# Reading a nanobody interface on YoeB, substitution by substitution

The target is endoribonuclease YoeB from Cyanophyceae, possibly just one domain of it. The site spans a helical surface and neighbouring strands, with hydrophobic side chains bordered by charged ones.

Target sequence: MGDEGDIQRQREAVFQPEFIEDLEYWVSKDRKMALRILKIVKEILRDPFEGIGKPEPLKYEYSGCWSRRINQEHRLVYLVSEDRIDFLKARYHYE

The binder is a 115-residue nanobody, numbered sequentially along its chain rather than by an antibody scheme.

Starting design: QVQLQESGGGLVQAGGSLRLSCAVSGIASSSLVTYWYRQAPGKQRELVAIIIDEDTKLYADSAKGRFTISRDNTKNTVYLQMDNLKPEDTAVYYCNALSEDGDYWGQGTQVTVSS

Backbone model:
Amino acid sequence: MGDEGDIQRQREAVFQPEFIEDLEYWVSKDRKMALRILKIVKEILRDPFEGIGKPEPLKYEYSGCWSRRINQEHRLVYLVSEDRIDFLKARYHYE
Amino acid sequence: QVQLQESGGGLVQAGGSLRLSCAVSGIASSSLVTYWYRQAPGKQRELVAIIIDEDTKLYADSAKGRFTISRDNTKNTVYLQMDNLKPEDTAVYYCNALSEDGDYWGQGTQVTVSS
């Protein structure tokens, strides 16, 4: 899918319900974690395949999804499409 | 003290538009991540949009293509422009803002969309 002459245009971002639940959990539990998650979201929107948190493609039932490390225990999981990114989860670690 | 005050709600006919405002006091709005939520009677609260900065805005599927979040730093205010309104958009709309120091909520503003 290469660059077709578009310049610097970000994909649209969509927050799925579980991501919202996870973000709200972090707002109540640890505001700094919530802010860190949103920083990672911003970096994903700039470049979904490189950047902080060790971007890693997921396989099997999560094909098309990627993860970023929030910390040792928690991962941010997102689905990358041509014109949008769906943010799926921001809590716990999936295999 | 950080305070958020929503305004701009009201009664509008389907297909119409409203602009909600979230006036921020006690802190620069540019230092906050600001959310718009809504809650209809008998339903769970629903995220509508987030603004992290001027280049980074996020929308729920229900809002895409119809709603626009924006910020005017000279007025220290965050807006939600709502176009092509439908009866299912009827709800109390809240702004919520997050900083390292706190999680702040406004009082809400009622939006009612009639057929």

Every structure and binding outcome here is predicted by computer, with nothing measured. Each candidate is built on, and compared with, the best design so far, which I call the baseline.

## CDR2 and CDR1 along the hydrophobic face

Methionine in place of Ile50 and leucine in place of Ile52, both in the binder's CDR2: predicted binding is sharply down. In the baseline, Ile50 rests against target Phe15 and Ile52 against target Leu38. The candidate cannot be placed reliably on the target, so there are no new contacts to read. Both replacements are hydrophobic, which suggests shape matters, but neither can be blamed individually.

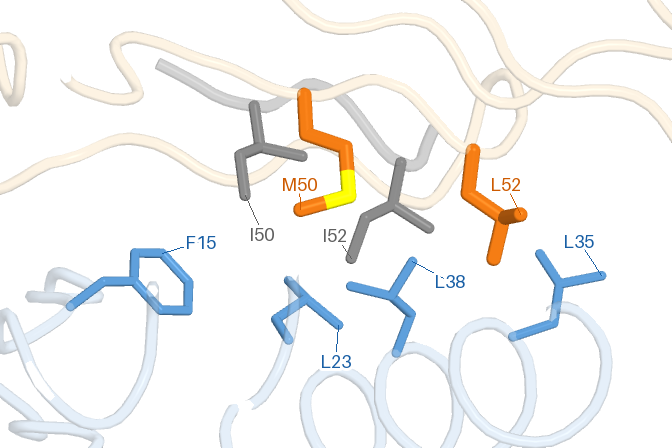
Methionine for Ile50 and leucine for Ile52 near target Phe15 and Leu38, with old side chains gray, new ones orange and target residues blue. Only one of the repeated predictions is pictured each time, with dashes for its possible hydrogen bonds; the text follows the consensus of the predictions, so the two can differ.

With glutamine in place of Val33 in CDR1, the binder is predicted to hold the target about as tightly as the baseline does. Gln33 keeps valine's contact with target Leu38, reaches Leu35 and hydrogen-bonds to its backbone. The pose shifts, however: some packing is gained elsewhere, while binder Leu98 leaves target Val27 and binder Glu100 loses its hydrogen bond to target Arg31. These changes may cancel, and Val33 stays.

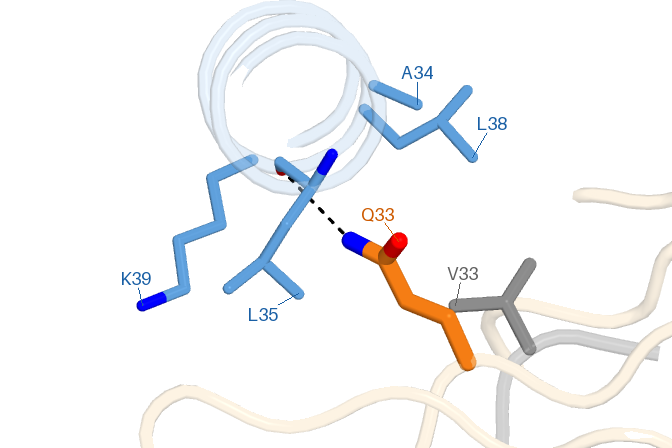
Glutamine for Val33 beside target Leu35 and Leu38.

## CDR3 and CDR2, from helix to strand

Tryptophan in place of Leu98, together with leucine in place of Asp103, greatly improves predicted binding. Both sit in CDR3. Leu98 touches target Val27, Arg31 and Leu35, and the broad indole ring extends that coverage to Ala34 and Leu38. Position 103 only grazes the target before and after.

Further away, binder Leu58 gains target Phe87, and the backbone of binder Tyr59 bonds to that of target Phe15. Tryptophan looks the likelier contributor, though this pair alone cannot establish it. Both substitutions enter the baseline.

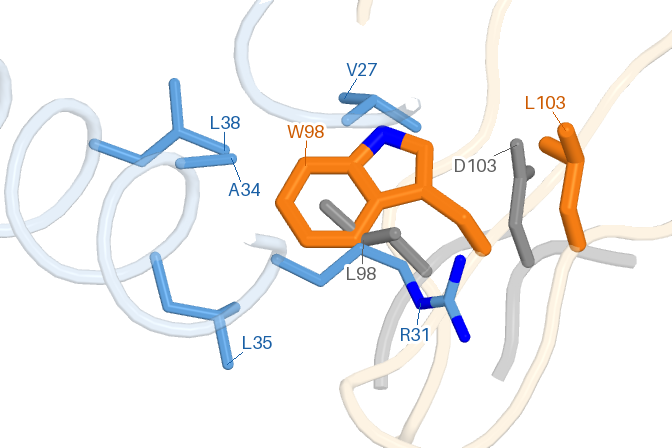
Tryptophan for Leu98 and leucine for Asp103, with target Val27, Arg31, Ala34, Leu35 and Leu38.

The variant with arginine in place of Leu58 in CDR2 is expected to lose a great deal of affinity. Leucine nestles among target Ala13, Phe15, Val41 and Phe87, whereas the arginine candidate finds no dependable pose. Burying a long, charged side chain in this nonpolar pocket is probably too costly, so Leu58 remains.

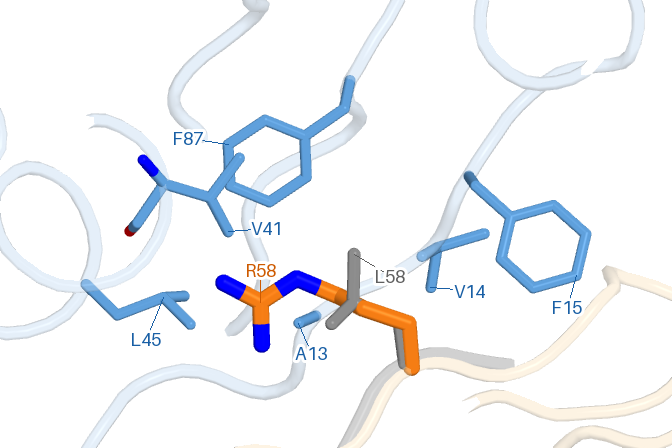
Arginine for Leu58, laid onto the earlier pose, among target Ala13, Phe15, Val41 and Phe87.

Leucine in place of Ile52 and leucine in place of Trp98: modelled binding is down. Leu52 still meets target Leu38, but Leu98 gives up target Ala34 and Leu38, and binder Glu100 loses its salt bridge to target Lys32. The smaller footprint at 98 is a plausible cause, although Leu52 may share responsibility. Neither is kept.

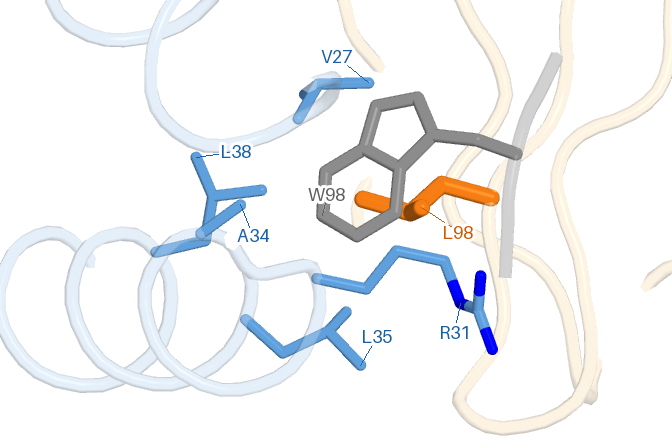
Leucine for Trp98 against target Val27, Arg31, Ala34, Leu35 and Leu38.

As for asparagine in place of Asp53 with glutamate in place of Asp101, this candidate is predicted to bind far more loosely. In the baseline, Asp53 in CDR2 forms a salt bridge with target Lys42, while Asp101 in CDR3 hardly reaches target Arg31. No trustworthy pose emerges for the pair. Neutral asparagine cannot supply that charge pairing, which makes it a suspect, but it is not tested alone. Both aspartates stay.

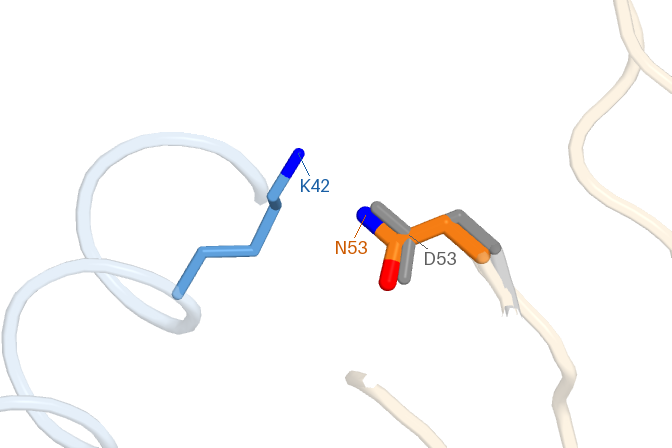
Asparagine for Asp53, laid onto the earlier pose, beside target Lys42.

Valine in place of Trp98 severely impairs predicted binding. The short side chain retains target Arg31 and Leu35 but misses Val27, Ala34 and Leu38. Across the interface, binder Leu58 loses target Phe87, and binder Tyr59 loses its backbone bonds to the target strand. This single substitution shows that position 98 matters in its own right, perhaps because a large ring there seats the whole nanobody. Trp98 is retained.

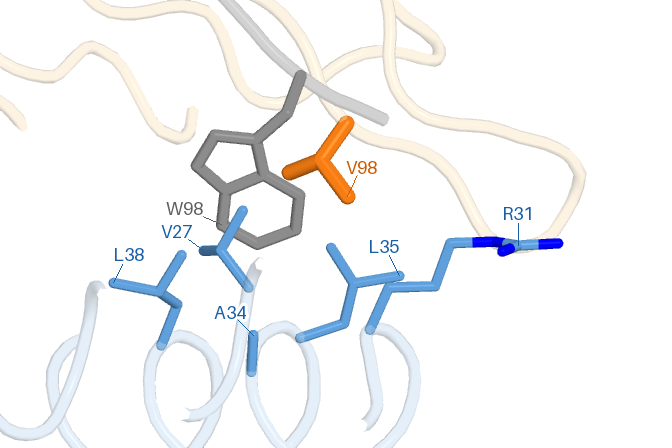
Valine for Trp98, with target Val27, Arg31, Ala34, Leu35 and Leu38.

Put valine in place of Tyr59 in CDR2, and expected affinity falls steeply. Tyr59 makes backbone-to-backbone hydrogen bonds with target Ala13 and Phe15, and Val59 keeps only the one to Ala13. A side chain can influence main-chain pairing, and here the tyrosine may help hold the strand in position. It stays in the baseline.

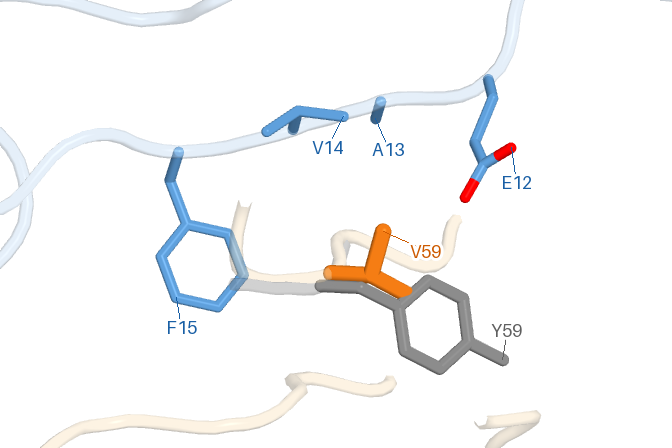
Valine for Tyr59 alongside target Ala13, Val14 and Phe15.

## The helical surface and its charged rim

Phenylalanine in place of Tyr35 in CDR1: predicted binding is up. In the current baseline, the tyrosine has no consistent target contact, while Phe35 settles against target Leu23 and Val27. Removing the hydroxyl probably lets the ring sit more comfortably on this nonpolar patch. Binder Ile52, Asp61 and Lys64 also gain contacts, although the salt bridge from binder Arg45 to target Glu24 disappears. Phe35 is carried forward.

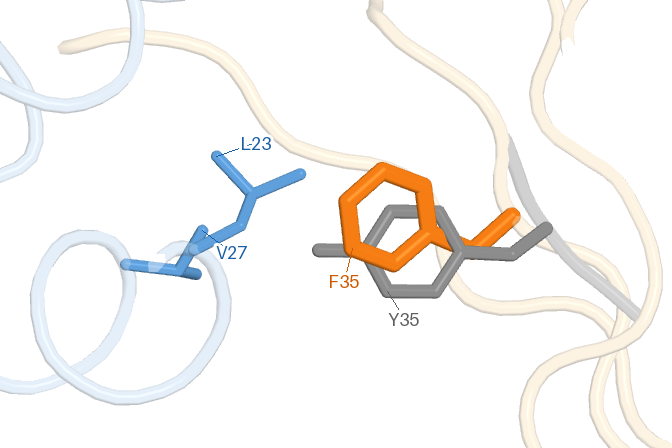
Phenylalanine for Tyr35 next to target Leu23 and Val27.

With asparagine in place of Ser99 in CDR3, the modelled grip on the target is essentially unchanged. Either residue hydrogen-bonds through its backbone to target Arg31, so exchanging one small polar side chain for another seems to matter little. The baseline keeps serine.

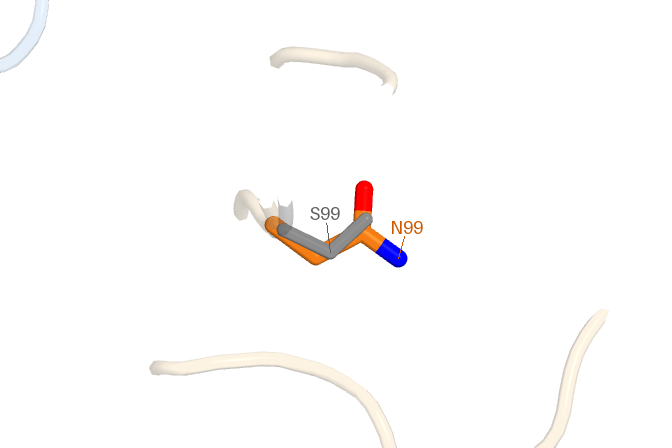
Asparagine for Ser99, with no target residue close enough to be drawn.

Glutamate in place of Thr56 in CDR2 weakens predicted binding. You might expect a salt bridge with target Lys42, but glutamate merely lies against it, as threonine does. The contacts do not explain the loss. One possibility is that binder Asp53 already serves that lysine, leaving the extra charge unrewarded. Thr56 stays.

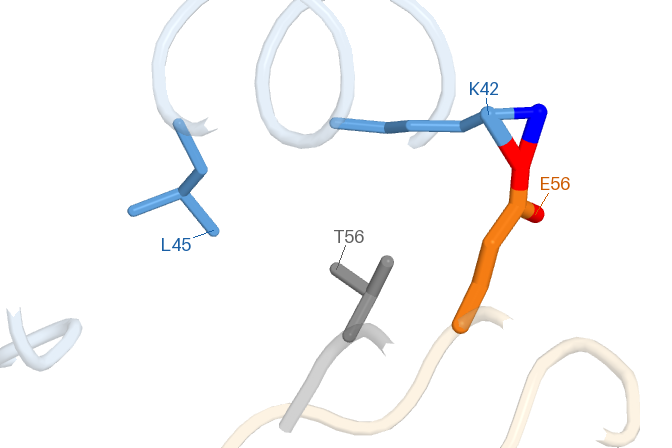
Glutamate for Thr56 near target Lys42 and Leu45.

The variant with tryptophan in place of both Ser99 and Glu100 is expected to lose affinity. Trp99 reaches target Leu35 and Trp100 leans on target Lys32. However, the backbone hydrogen bonds from these CDR3 positions to target Arg31 vanish, as does the Glu100 salt bridge with Lys32. Added bulk seems a poor trade for polar pairing on this charged rim, and the pair is dropped.

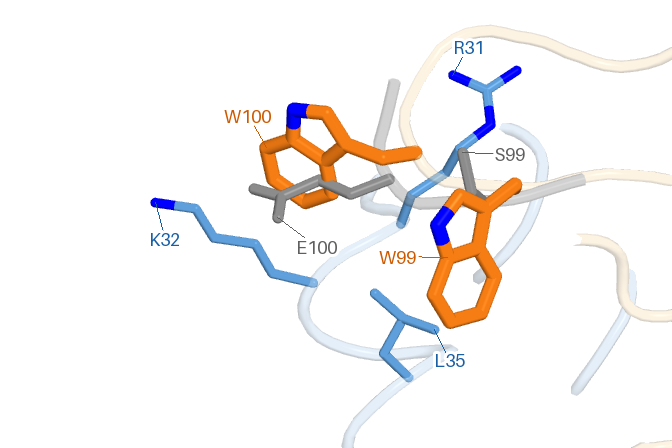
Tryptophans for Ser99 and Glu100, with target Arg31, Lys32 and Leu35.

## Around the hydrophobic patches and along CDR3

Asparagine in place of Thr34 and valine in place of Ile52: computed binding is up. Position 34, in CDR1, has no lasting target contact with either side chain. Val52 keeps target Leu38 but loses isoleucine's contact with Lys42. The contacts offer no clear reason for the gain, and neither substitution can take the credit alone. Both join the baseline.

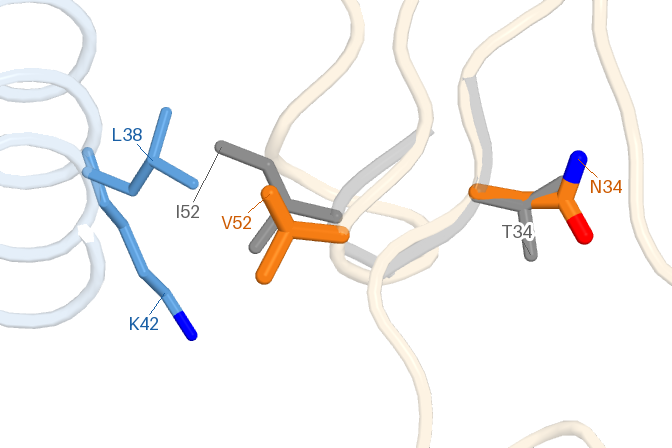
Asparagine for Thr34 and valine for Ile52, with target Leu38 and Lys42.

Take valine in place of Leu58 with phenylalanine in place of Glu100, and the binder is predicted to attach much more loosely. No convincing pose is found. Valine may be too short for the pocket around target Phe15 and Phe87, and phenylalanine cannot replace glutamate's salt bridge to target Lys32. Either or both could be responsible, and neither is adopted.

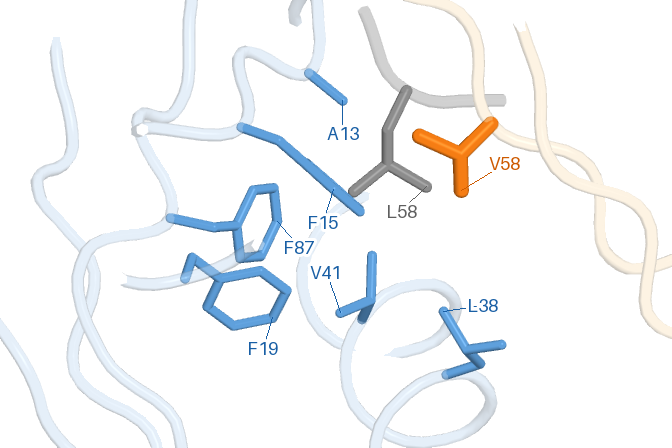
Valine for Leu58 among target Ala13, Phe15, Val41 and Phe87.

Threonine in place of Trp98, plus tryptophan in place of Leu103, badly impairs modelled binding. Thr98 touches only target Leu35. Trp103 now lies against target Val27 and Arg31, but binder Phe35 loses target Leu23, and binder Leu47 and Ile50 lose target Phe15. In line with the valine result, a ring at 103 appears unable to make up for a small residue at 98. The baseline stands.

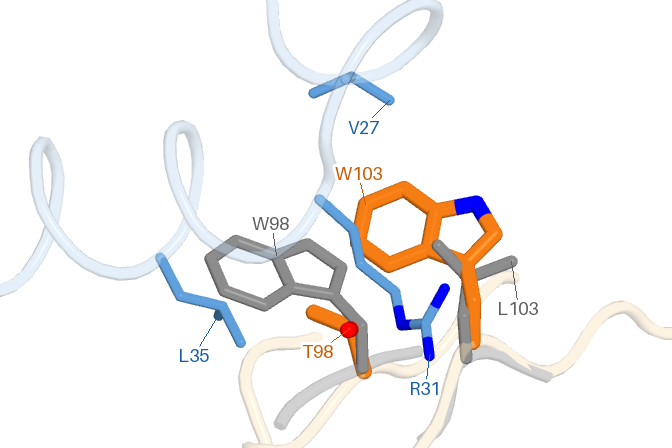
Threonine for Trp98 and tryptophan for Leu103, with the old binder laid onto the new pose, near target Val27, Arg31 and Leu35.

The variant with tyrosine in place of Leu103 is expected to roughly match the baseline's affinity. Leucine just brushes target Val27 and Arg31, while tyrosine makes firmer contact with Val27. That brings no evident benefit, suggesting a peripheral position, and Leu103 stays.

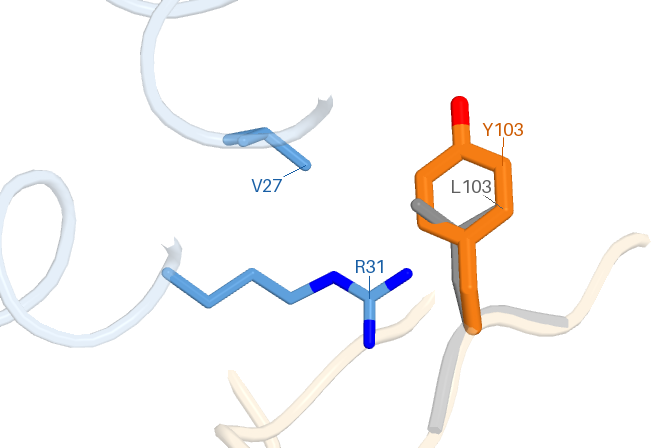
Tyrosine for Leu103 near target Val27 and Arg31.

## The interface as a whole

The best design carries Asn34, Phe35, Val52, Trp98 and Leu103. It is predicted to bind far better than the start, with a confidently modelled interface.

Final design: QVQLQESGGGLVQAGGSLRLSCAVSGIASSSLVNFWYRQAPGKQRELVAIIVDEDTKLYADSAKGRFTISRDNTKNTVYLQMDNLKPEDTAVYYCNAWSEDGLYWGQGTQVTVSS

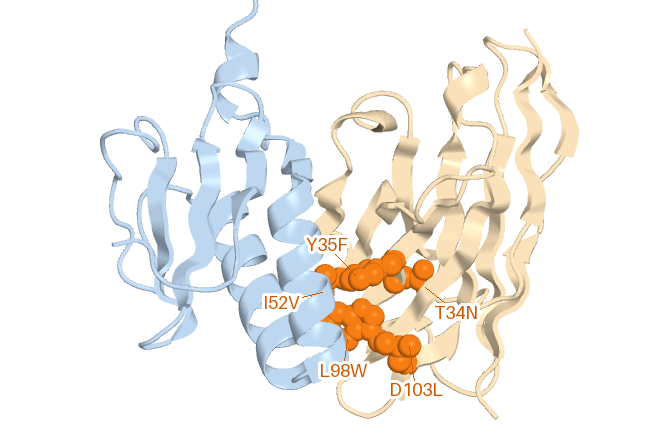
The whole final complex, with the target pale blue, the binder pale orange and side chains that differ from the start as orange spheres.

The predictions favor well-fitted hydrophobic side chains at the centre. The binder's position 98 wants a large aromatic spanning the target helix from Val27 to Leu38, position 58 wants leucine in the pocket by target Phe15 and Phe87, and position 35 prefers phenylalanine against target Leu23. Binder Val33 and Val52 cover target Leu38, while binder Leu47 and Ile50 cover target Phe15. Tyrosine at 59 supports backbone pairing with the target strand.

At the rim, the favored designs keep binder Asp53 opposite target Lys42 and binder Glu100 opposite target Lys32, though neither is tested alone. Framework residues Asp61 and Lys64 add salt bridges to target Arg84 and Glu12, respectively. Positions 33, 99 and 103 tolerate some variation. The predictions argue against shrinking 98, putting arginine at 58, valine at 59 or glutamate at 56, and trading the polar pair at 99 and 100 for bulky aromatics.